Engineer: The target is a SnoaL-like domain-containing protein from Eurotiales, with this sequence: MSYNIASSSTLSPAKAADMISFMESFYGISDTESKHDAYVASFTPDATLIMGPKTAKGADDIRTLRHGLWTHVASRKHTPTKVFFGGEDELMLYGTVEYVLRNNPEGEPTEVQWAGRVVFDFSEGMRMRFYQVYLVGFLPFLFTWGGYDPSAQSGKK

The starting minibinder is: GNRLGLLIYRVPKDGSPPKKPKEGFDEENNVYENITEKEFKEVLKKVEVLEILKYDMGKEDVYLVFARKK

Modelled complex:
Amino acid sequence: MSYNIASSSTLSPAKAADMISFMESFYGISDTESKHDAYVASFTPDATLIMGPKTAKGADDIRTLRHGLWTHVASRKHTPTKVFFGGEDELMLYGTVEYVLRNNPEGEPTEVQWAGRVVFDFSEGMRMRFYQVYLVGFLPFLFTWGGYDPSAQSGKK
Amino acid sequence: GNRLGLLIYRVPKDGSPPKKPKEGFDEENNVYENITEKEFKEVLKKVEVLEILKYDMGKEDVYLVFARKK
Repeated sequence: MSYNIASSSTLSPAKAADMISFMESFYGISDTESKHDAYVASFTPDATLIMGPKTAKGADDIRTLRHGLWTHVASRKHTPTKVFFGGEDELMLYGTVEYVLRNNPEGEPTEVQWAGRVVFDFSEGMRMRFYQVYLVGFLPFLFTWGGYDPSAQSGKK
Repeated sequence: GNRLGLLIYRVPKDGSPPKKPKEGFDEENNVYENITEKEFKEVLKKVEVLEILKYDMGKEDVYLVFARKK
């Protein structure tokens, strides 16, 4: 609906339309904070997710990484732009993503450029067995999760 | 064969040599290099370029190059 990915590849795998549709649905799930279970279910149980400097392997790690990425983020919205197919089960794509931070919810969104590589598994429906995201710029709000415990700050007024 | 790849380069705008070694967020899977513009142009001759994205990052440009091996 709000996700519409163009294709510019000269190679078109048999499942090209399904792969594009999957990615459009995935970014809808990805941008919806409450949909952690659906996010994890988009991957195979043994999948690798690489998000900038962070690597997650398997469903538990992917869930942990997903929660971490929302630590300082109030909302986000991907705009995936274009896909390049790398074979029958592989694509790369790029786009932008806008972040609204929890500590500045009325501020202008922060726009970040990204690229990604996806390898699918089709054996039990379509899921990602590999997803790597390359992020452009300095993004401490995404990857600085430690250094403070929210329960330790619960006494502040 | 002709595997699809992404090459990421950081190129100083003022022509100065990069001060940092090669590194990136994902050292195993991310081809991330700090290079000169001359070196960047030479790299592009070695691959089949599908698309180049250029991002202005202040004192340097960041290029994302979608490519296949020749």

Analyst: All structures and binding effects discussed here are computed predictions, and none has been measured.

Engineer: The first step is L53K/Y55W, in the binder's fourth strand. What happens?

Analyst: Predicted affinity falls. Lys53 rests against the target's Tyr94, as leucine does. Trp55 keeps the original tyrosine's contact with target Gln113 but loses Val136, and the binder shifts. Either the new charge or the larger ring could be responsible, so the starting sequence remains the working design.

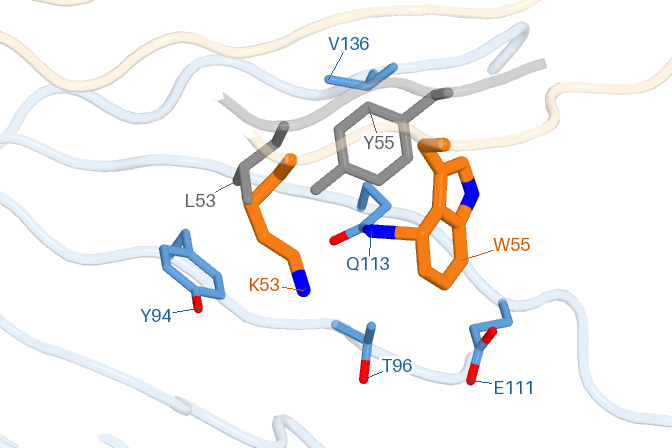
L53K/Y55W near target Tyr94, Gln113 and Val136, with old side chains in gray, new ones in orange and target residues in blue. Dashes in these pictures mark polar contacts in a single prediction; a bond that most other predictions lack is treated as absent in the text.

Engineer: What about N29G, in the third strand?

Analyst: It lowers predicted affinity. Asn29 lies against the target's Ile50, whereas glycine makes no lasting contact. Removing the side chain probably leaves Ile50 less covered and may also loosen the strand. Asparagine stays.

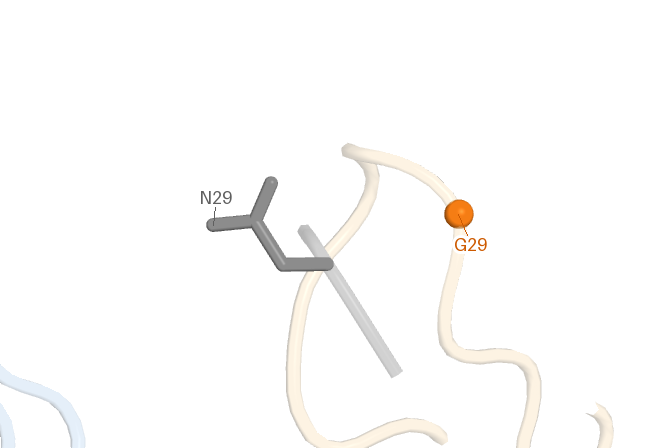
N29G, with the old binder overlaid on the new pose and no target residue near enough to draw.

Engineer: And D61F, in the fifth strand?

Analyst: Predicted affinity is about level. Neither aspartate nor phenylalanine consistently reaches the target, so the ring has nothing there to bury itself against. The binder moves, and its Asn30 gains a hydrogen bond to the backbone of target Leu135, but with no net benefit the edit is left out.

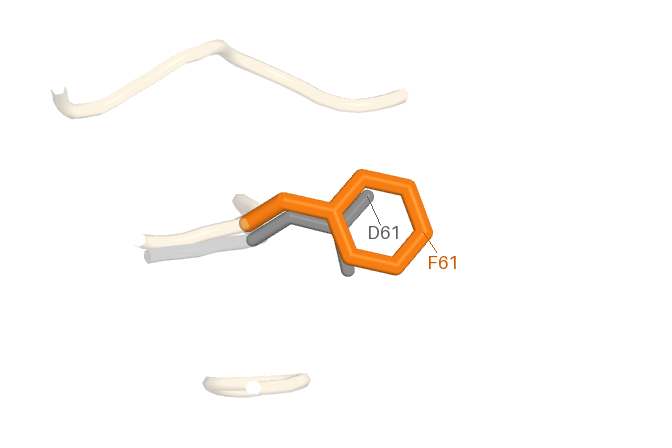
D61F, with no target residue within drawing range.

Engineer: How does L4F fare, in the first strand?

Analyst: Predicted affinity falls sharply. Leu4 nestles against the target's Phe84, Phe85, Gly86 and Met92, and phenylalanine touches the same residues. Binder Leu6 gains contact with target Ala115, while binder Arg68 loses its hydrogen bond to the Phe85 backbone. The contacts only partly explain so large a drop. A rigid, flat ring may fit poorly where a branched side chain sits well. Leu4 is kept.

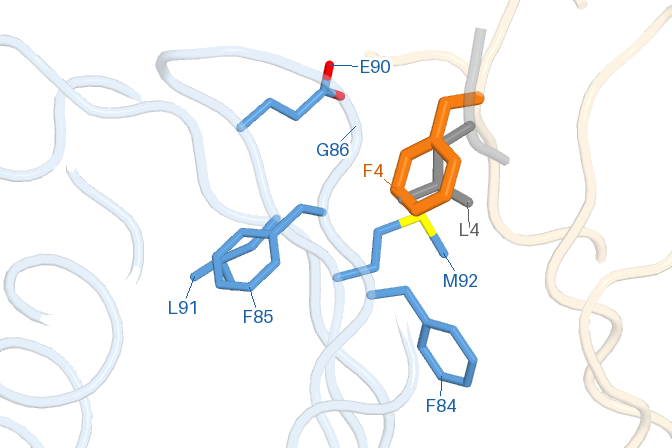
L4F among target residues including Phe84, Phe85, Gly86 and Met92.

Engineer: What does L53E do on its own?

Analyst: Here predicted affinity falls. Glu53 keeps leucine's packing against target Tyr94 and adds a hydrogen bond to it. However, binder Glu51 stops packing against that ring, and binder Tyr55 and Leu64 lose target Val136. The new bond apparently cannot repay the lost packing and the cost of partly burying a charge. The working design is unchanged.

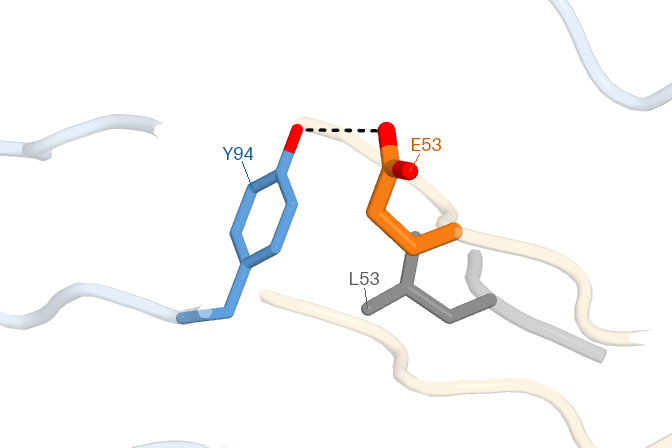
L53E beside target Tyr94.

Engineer: Back in the first strand, what comes of L4Y?

Analyst: A large fall in predicted affinity. Of leucine's partners on the target, tyrosine keeps only Gly86. The binder is displaced, its Leu64 leaves target Val136, and its Arg68 again loses the bond to the Phe85 backbone. Both aromatic replacements do badly, which suggests that ring size or shape matters more than the hydroxyl. Leucine stays.

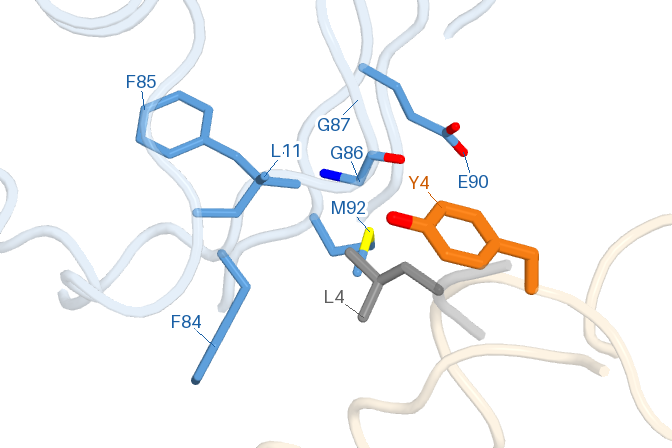
L4Y with nearby target residues, including Phe84, Gly86 and Met92.

Engineer: What is the effect of N29K?

Analyst: Predicted affinity hardly moves. Lys29 preserves asparagine's contact with target Ile50, plausibly through its hydrocarbon stem, and also reaches Gln132. Binder Arg3 gains a hydrogen bond to the target's Gly86 backbone, Leu4 trades target Phe84 for Glu90 and Leu91, and Leu6 loses target Met92. These changes seem to cancel, and the edit is not adopted.

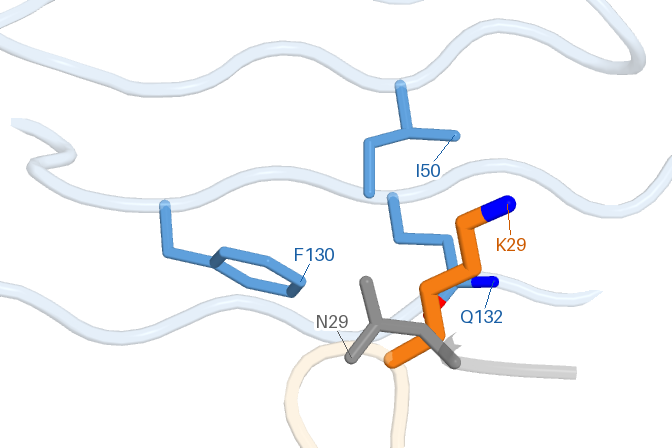
N29K near target Ile50, Phe130 and Gln132.

Engineer: And L64V, in the fifth strand?

Analyst: It leaves predicted affinity much the same. The shorter valine gives up leucine's contact with target Val136 and only grazes Ala115. Meanwhile binder Leu6 settles against target Ala115 and Gly116, which may compensate. The working design keeps Leu64.

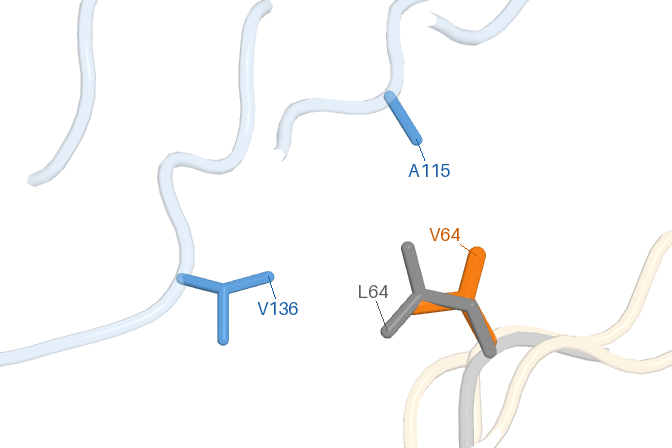
L64V with target Ala115 and Val136.

Engineer: How about N29Q?

Analyst: Predicted affinity holds steady. Glutamine covers target Ile50 as asparagine does. Binder Leu4 again exchanges target Phe84 for Glu90 and Leu91, and binder Leu64 picks up target Tyr134. Since asparagine, lysine and glutamine perform alike and glycine does worse, position 29 seems to need a side chain without being particular among these. Asn29 remains.

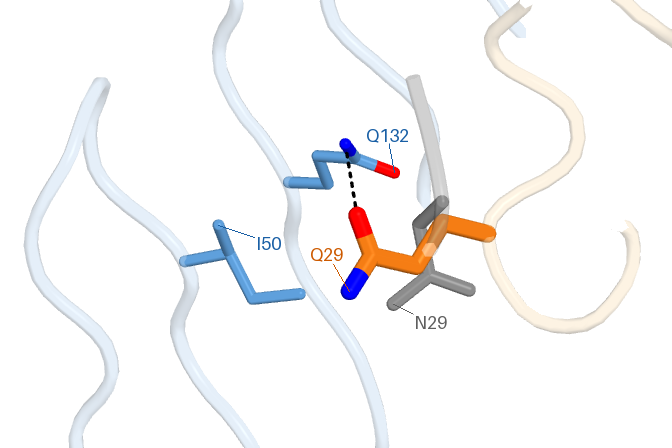
N29Q next to target Ile50 and Gln132.

Engineer: What happens with L50I/F66Y, in the fourth and fifth strands?

Analyst: Predicted affinity falls steeply. Leu50 sits against target Phe84, which isoleucine only brushes. Phe66 spans the target's Phe84, Met92, Tyr94 and Ala115, while tyrosine retains just Phe84 and Met92. The binder shifts, and despite new contacts around target Gly116 and Tyr134, its Glu51 loses the salt bridge to Lys82 and both its hydrogen bond and its packing with Tyr94. A hydroxyl in a greasy patch or the altered branching could each be disruptive, and this pair cannot separate them. Neither is kept.

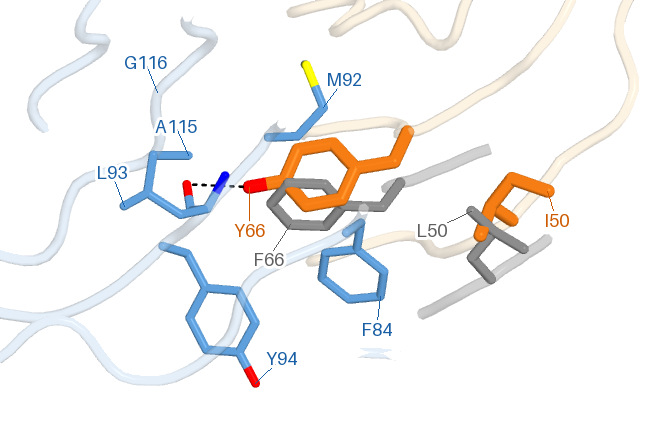
L50I/F66Y facing target residues including Phe84, Met92, Tyr94 and Ala115.

Engineer: And I8M, in the first strand?

Analyst: That brings a large fall in predicted affinity. Methionine keeps isoleucine's contact with target Tyr134 and adds Val136, while the binder shifts and its Leu6 gains target Ala115. These contacts do not explain the loss. Isoleucine's branching near the backbone favors strands, so it may help hold the binder's shape. Ile8 stays.

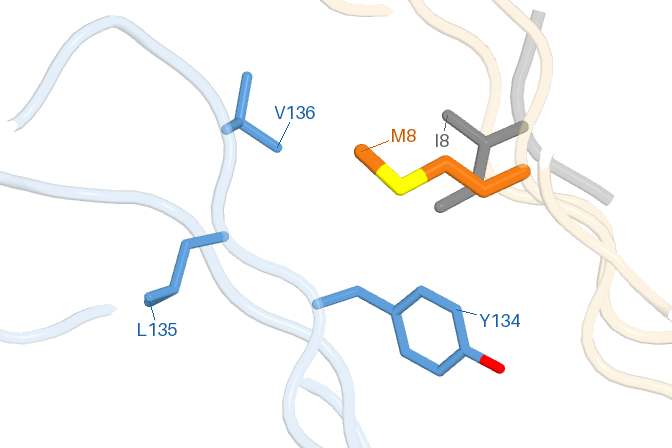
I8M alongside target Tyr134, Leu135 and Val136.

Engineer: What does L53F give?

Analyst: Predicted affinity falls a long way. Leucine packs against target Tyr94, but with phenylalanine the binder cannot be placed reliably, so there are no new contacts to interpret. The ring may be too bulky. Leucine is retained, having also done better than the designs with a charge here.

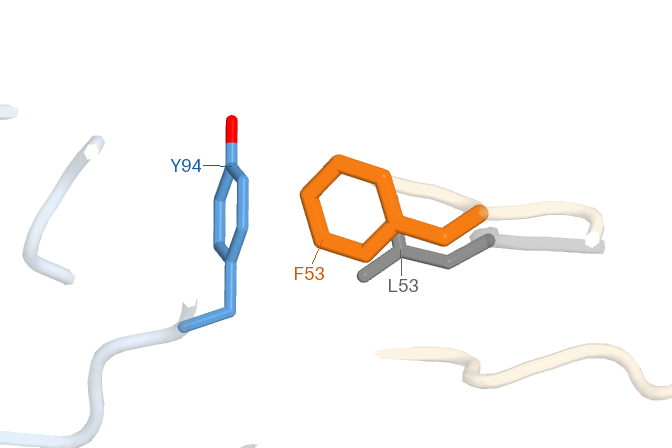
L53F with target Tyr94.

Engineer: What about E28N, in the loop before the third strand?

Analyst: Predicted affinity rises. Glu28 has no lasting contact with the target, whereas Asn28 lies against Leu135 and hydrogen bonds to the backbone of Leu135 and Gly137. The binder shifts, its Asn30 also bonds to the Leu135 backbone, and its Ile8 leaves target Tyr134. A short, neutral amide can both donate and accept hydrogen bonds, which likely suits this exposed loop backbone. E28N joins the working design.

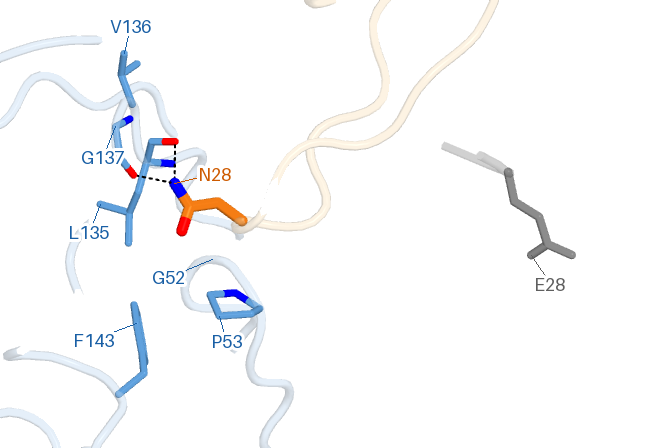
E28N near target Leu135, Val136 and Gly137, with the old binder overlaid on the new pose.

Engineer: On that working design, how does the loop edit M57K fare?

Analyst: Predicted affinity is essentially unchanged. Met57 now only skims target Val136, and lysine similarly skims Gly137. Such a peripheral position can probably leave a charge in water at little cost or gain. Methionine stays.

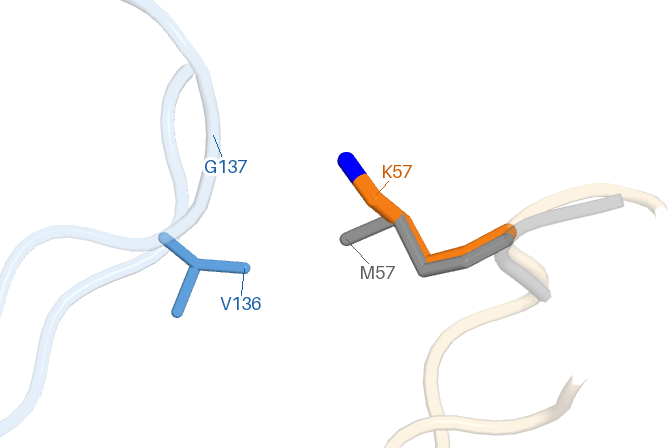
M57K close to target Val136 and Gly137.

Engineer: And E27V/N28M, both in the loop before the third strand?

Analyst: With this pair, predicted affinity falls. Glu27 rests against target Phe138, while valine makes only glancing contact with Leu135 and Gly137. Met28 packs against target Val136, but its side chain cannot replace asparagine's hydrogen bonds to the Leu135 and Gly137 backbone. Binder Asn30 loses its backbone bond too, although Ile8 regains target Tyr134. Losing that polar network is a plausible cause, but valine may contribute. The working design keeps Glu27 and Asn28.

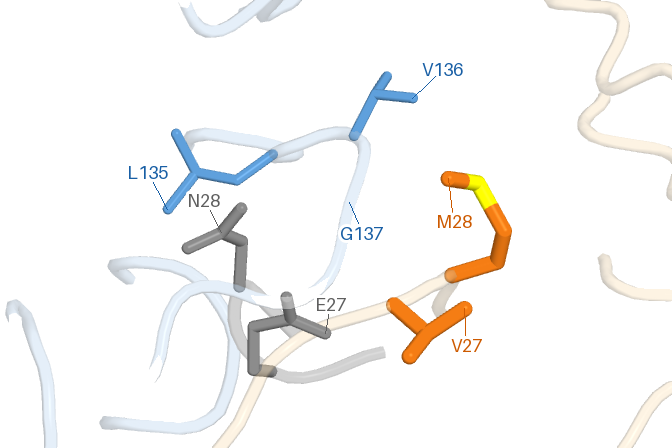
E27V/N28M beside target Leu135, Val136 and Gly137, with the old binder overlaid on the new pose.

Engineer: What happens with N2W/G5E, near the binder's N-terminus?

Analyst: Predicted affinity rises sharply. Asn2 has no stable partner, but Trp2 spreads from its loop across the target's Leu11, Ser12, Pro13, Phe85, Gly86 and Gly87. Glycines leave room for a broad ring to lie close to the backbone, with leucine and proline offering nonpolar surface. Position 5, in the first strand, only grazes target Met92 before and after. Farther away, binder Asn28 gains contact with target Gly52, and Asn29 regains Ile50 and bonds to the Gly52 backbone. The contacts point toward tryptophan, but glutamate could stabilize the strand relative to glycine, and neither edit appears alone. Both are carried forward.

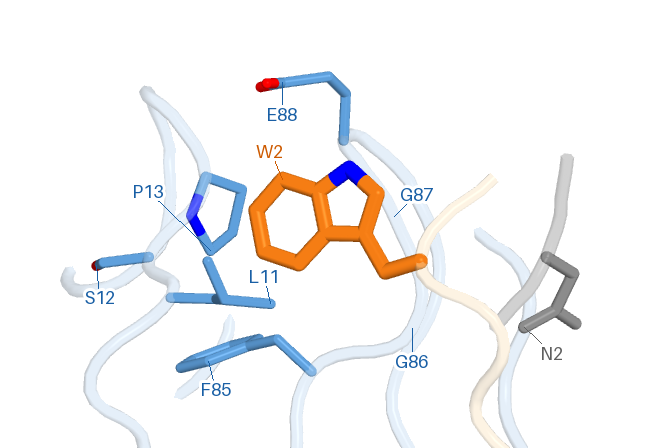
N2W against target Leu11, Ser12, Pro13, Phe85, Gly86 and Gly87, with the old binder overlaid on the new pose.

Engineer: Which design is best overall?

Analyst: The one carrying N2W/G5E/E28N. Its predicted affinity is far above the start's, and its interface is modelled with confidence. Its sequence is: GWRLELLIYRVPKDGSPPKKPKEGFDENNNVYENITEKEFKEVLKKVEVLEILKYDMGKEDVYLVFARKK

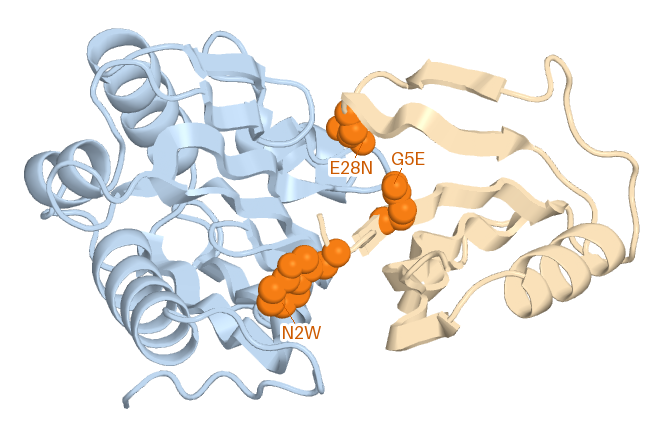
The final complex, with the target in pale blue, the binder in pale orange and the changed side chains as orange spheres.

Engineer: So what does this target want from a binder?

Analyst: The predictions favor a closely fitted nonpolar center over the target's Phe84, Met92, Tyr94 and Ala115, supplied by binder Leu4, Leu6, Leu50, Leu53 and Phe66. Alongside it, binder Glu51 pairs with target Lys82 and Tyr94, Tyr55 covers target Gln113 and Val136, and Arg68 bonds to the target's Phe85 backbone. Ile8 is worth keeping even without a final target contact.

The gains come at the edges. The predictions favor tryptophan at binder position 2, together with Glu5, to cover the target's surface around Pro13 and Gly86. They also favor a small amide at binder position 28 for the target's Leu135 and Gly137 backbone, and a side chain at 29 to cover Ile50.

They argue against aromatic rings at binder positions 4 and 53, charge at 53, methionine at 8, glycine at 29, and the pairs L50I/F66Y and E27V/N28M. The edits tried at 57, 61 and 64 make little predicted difference.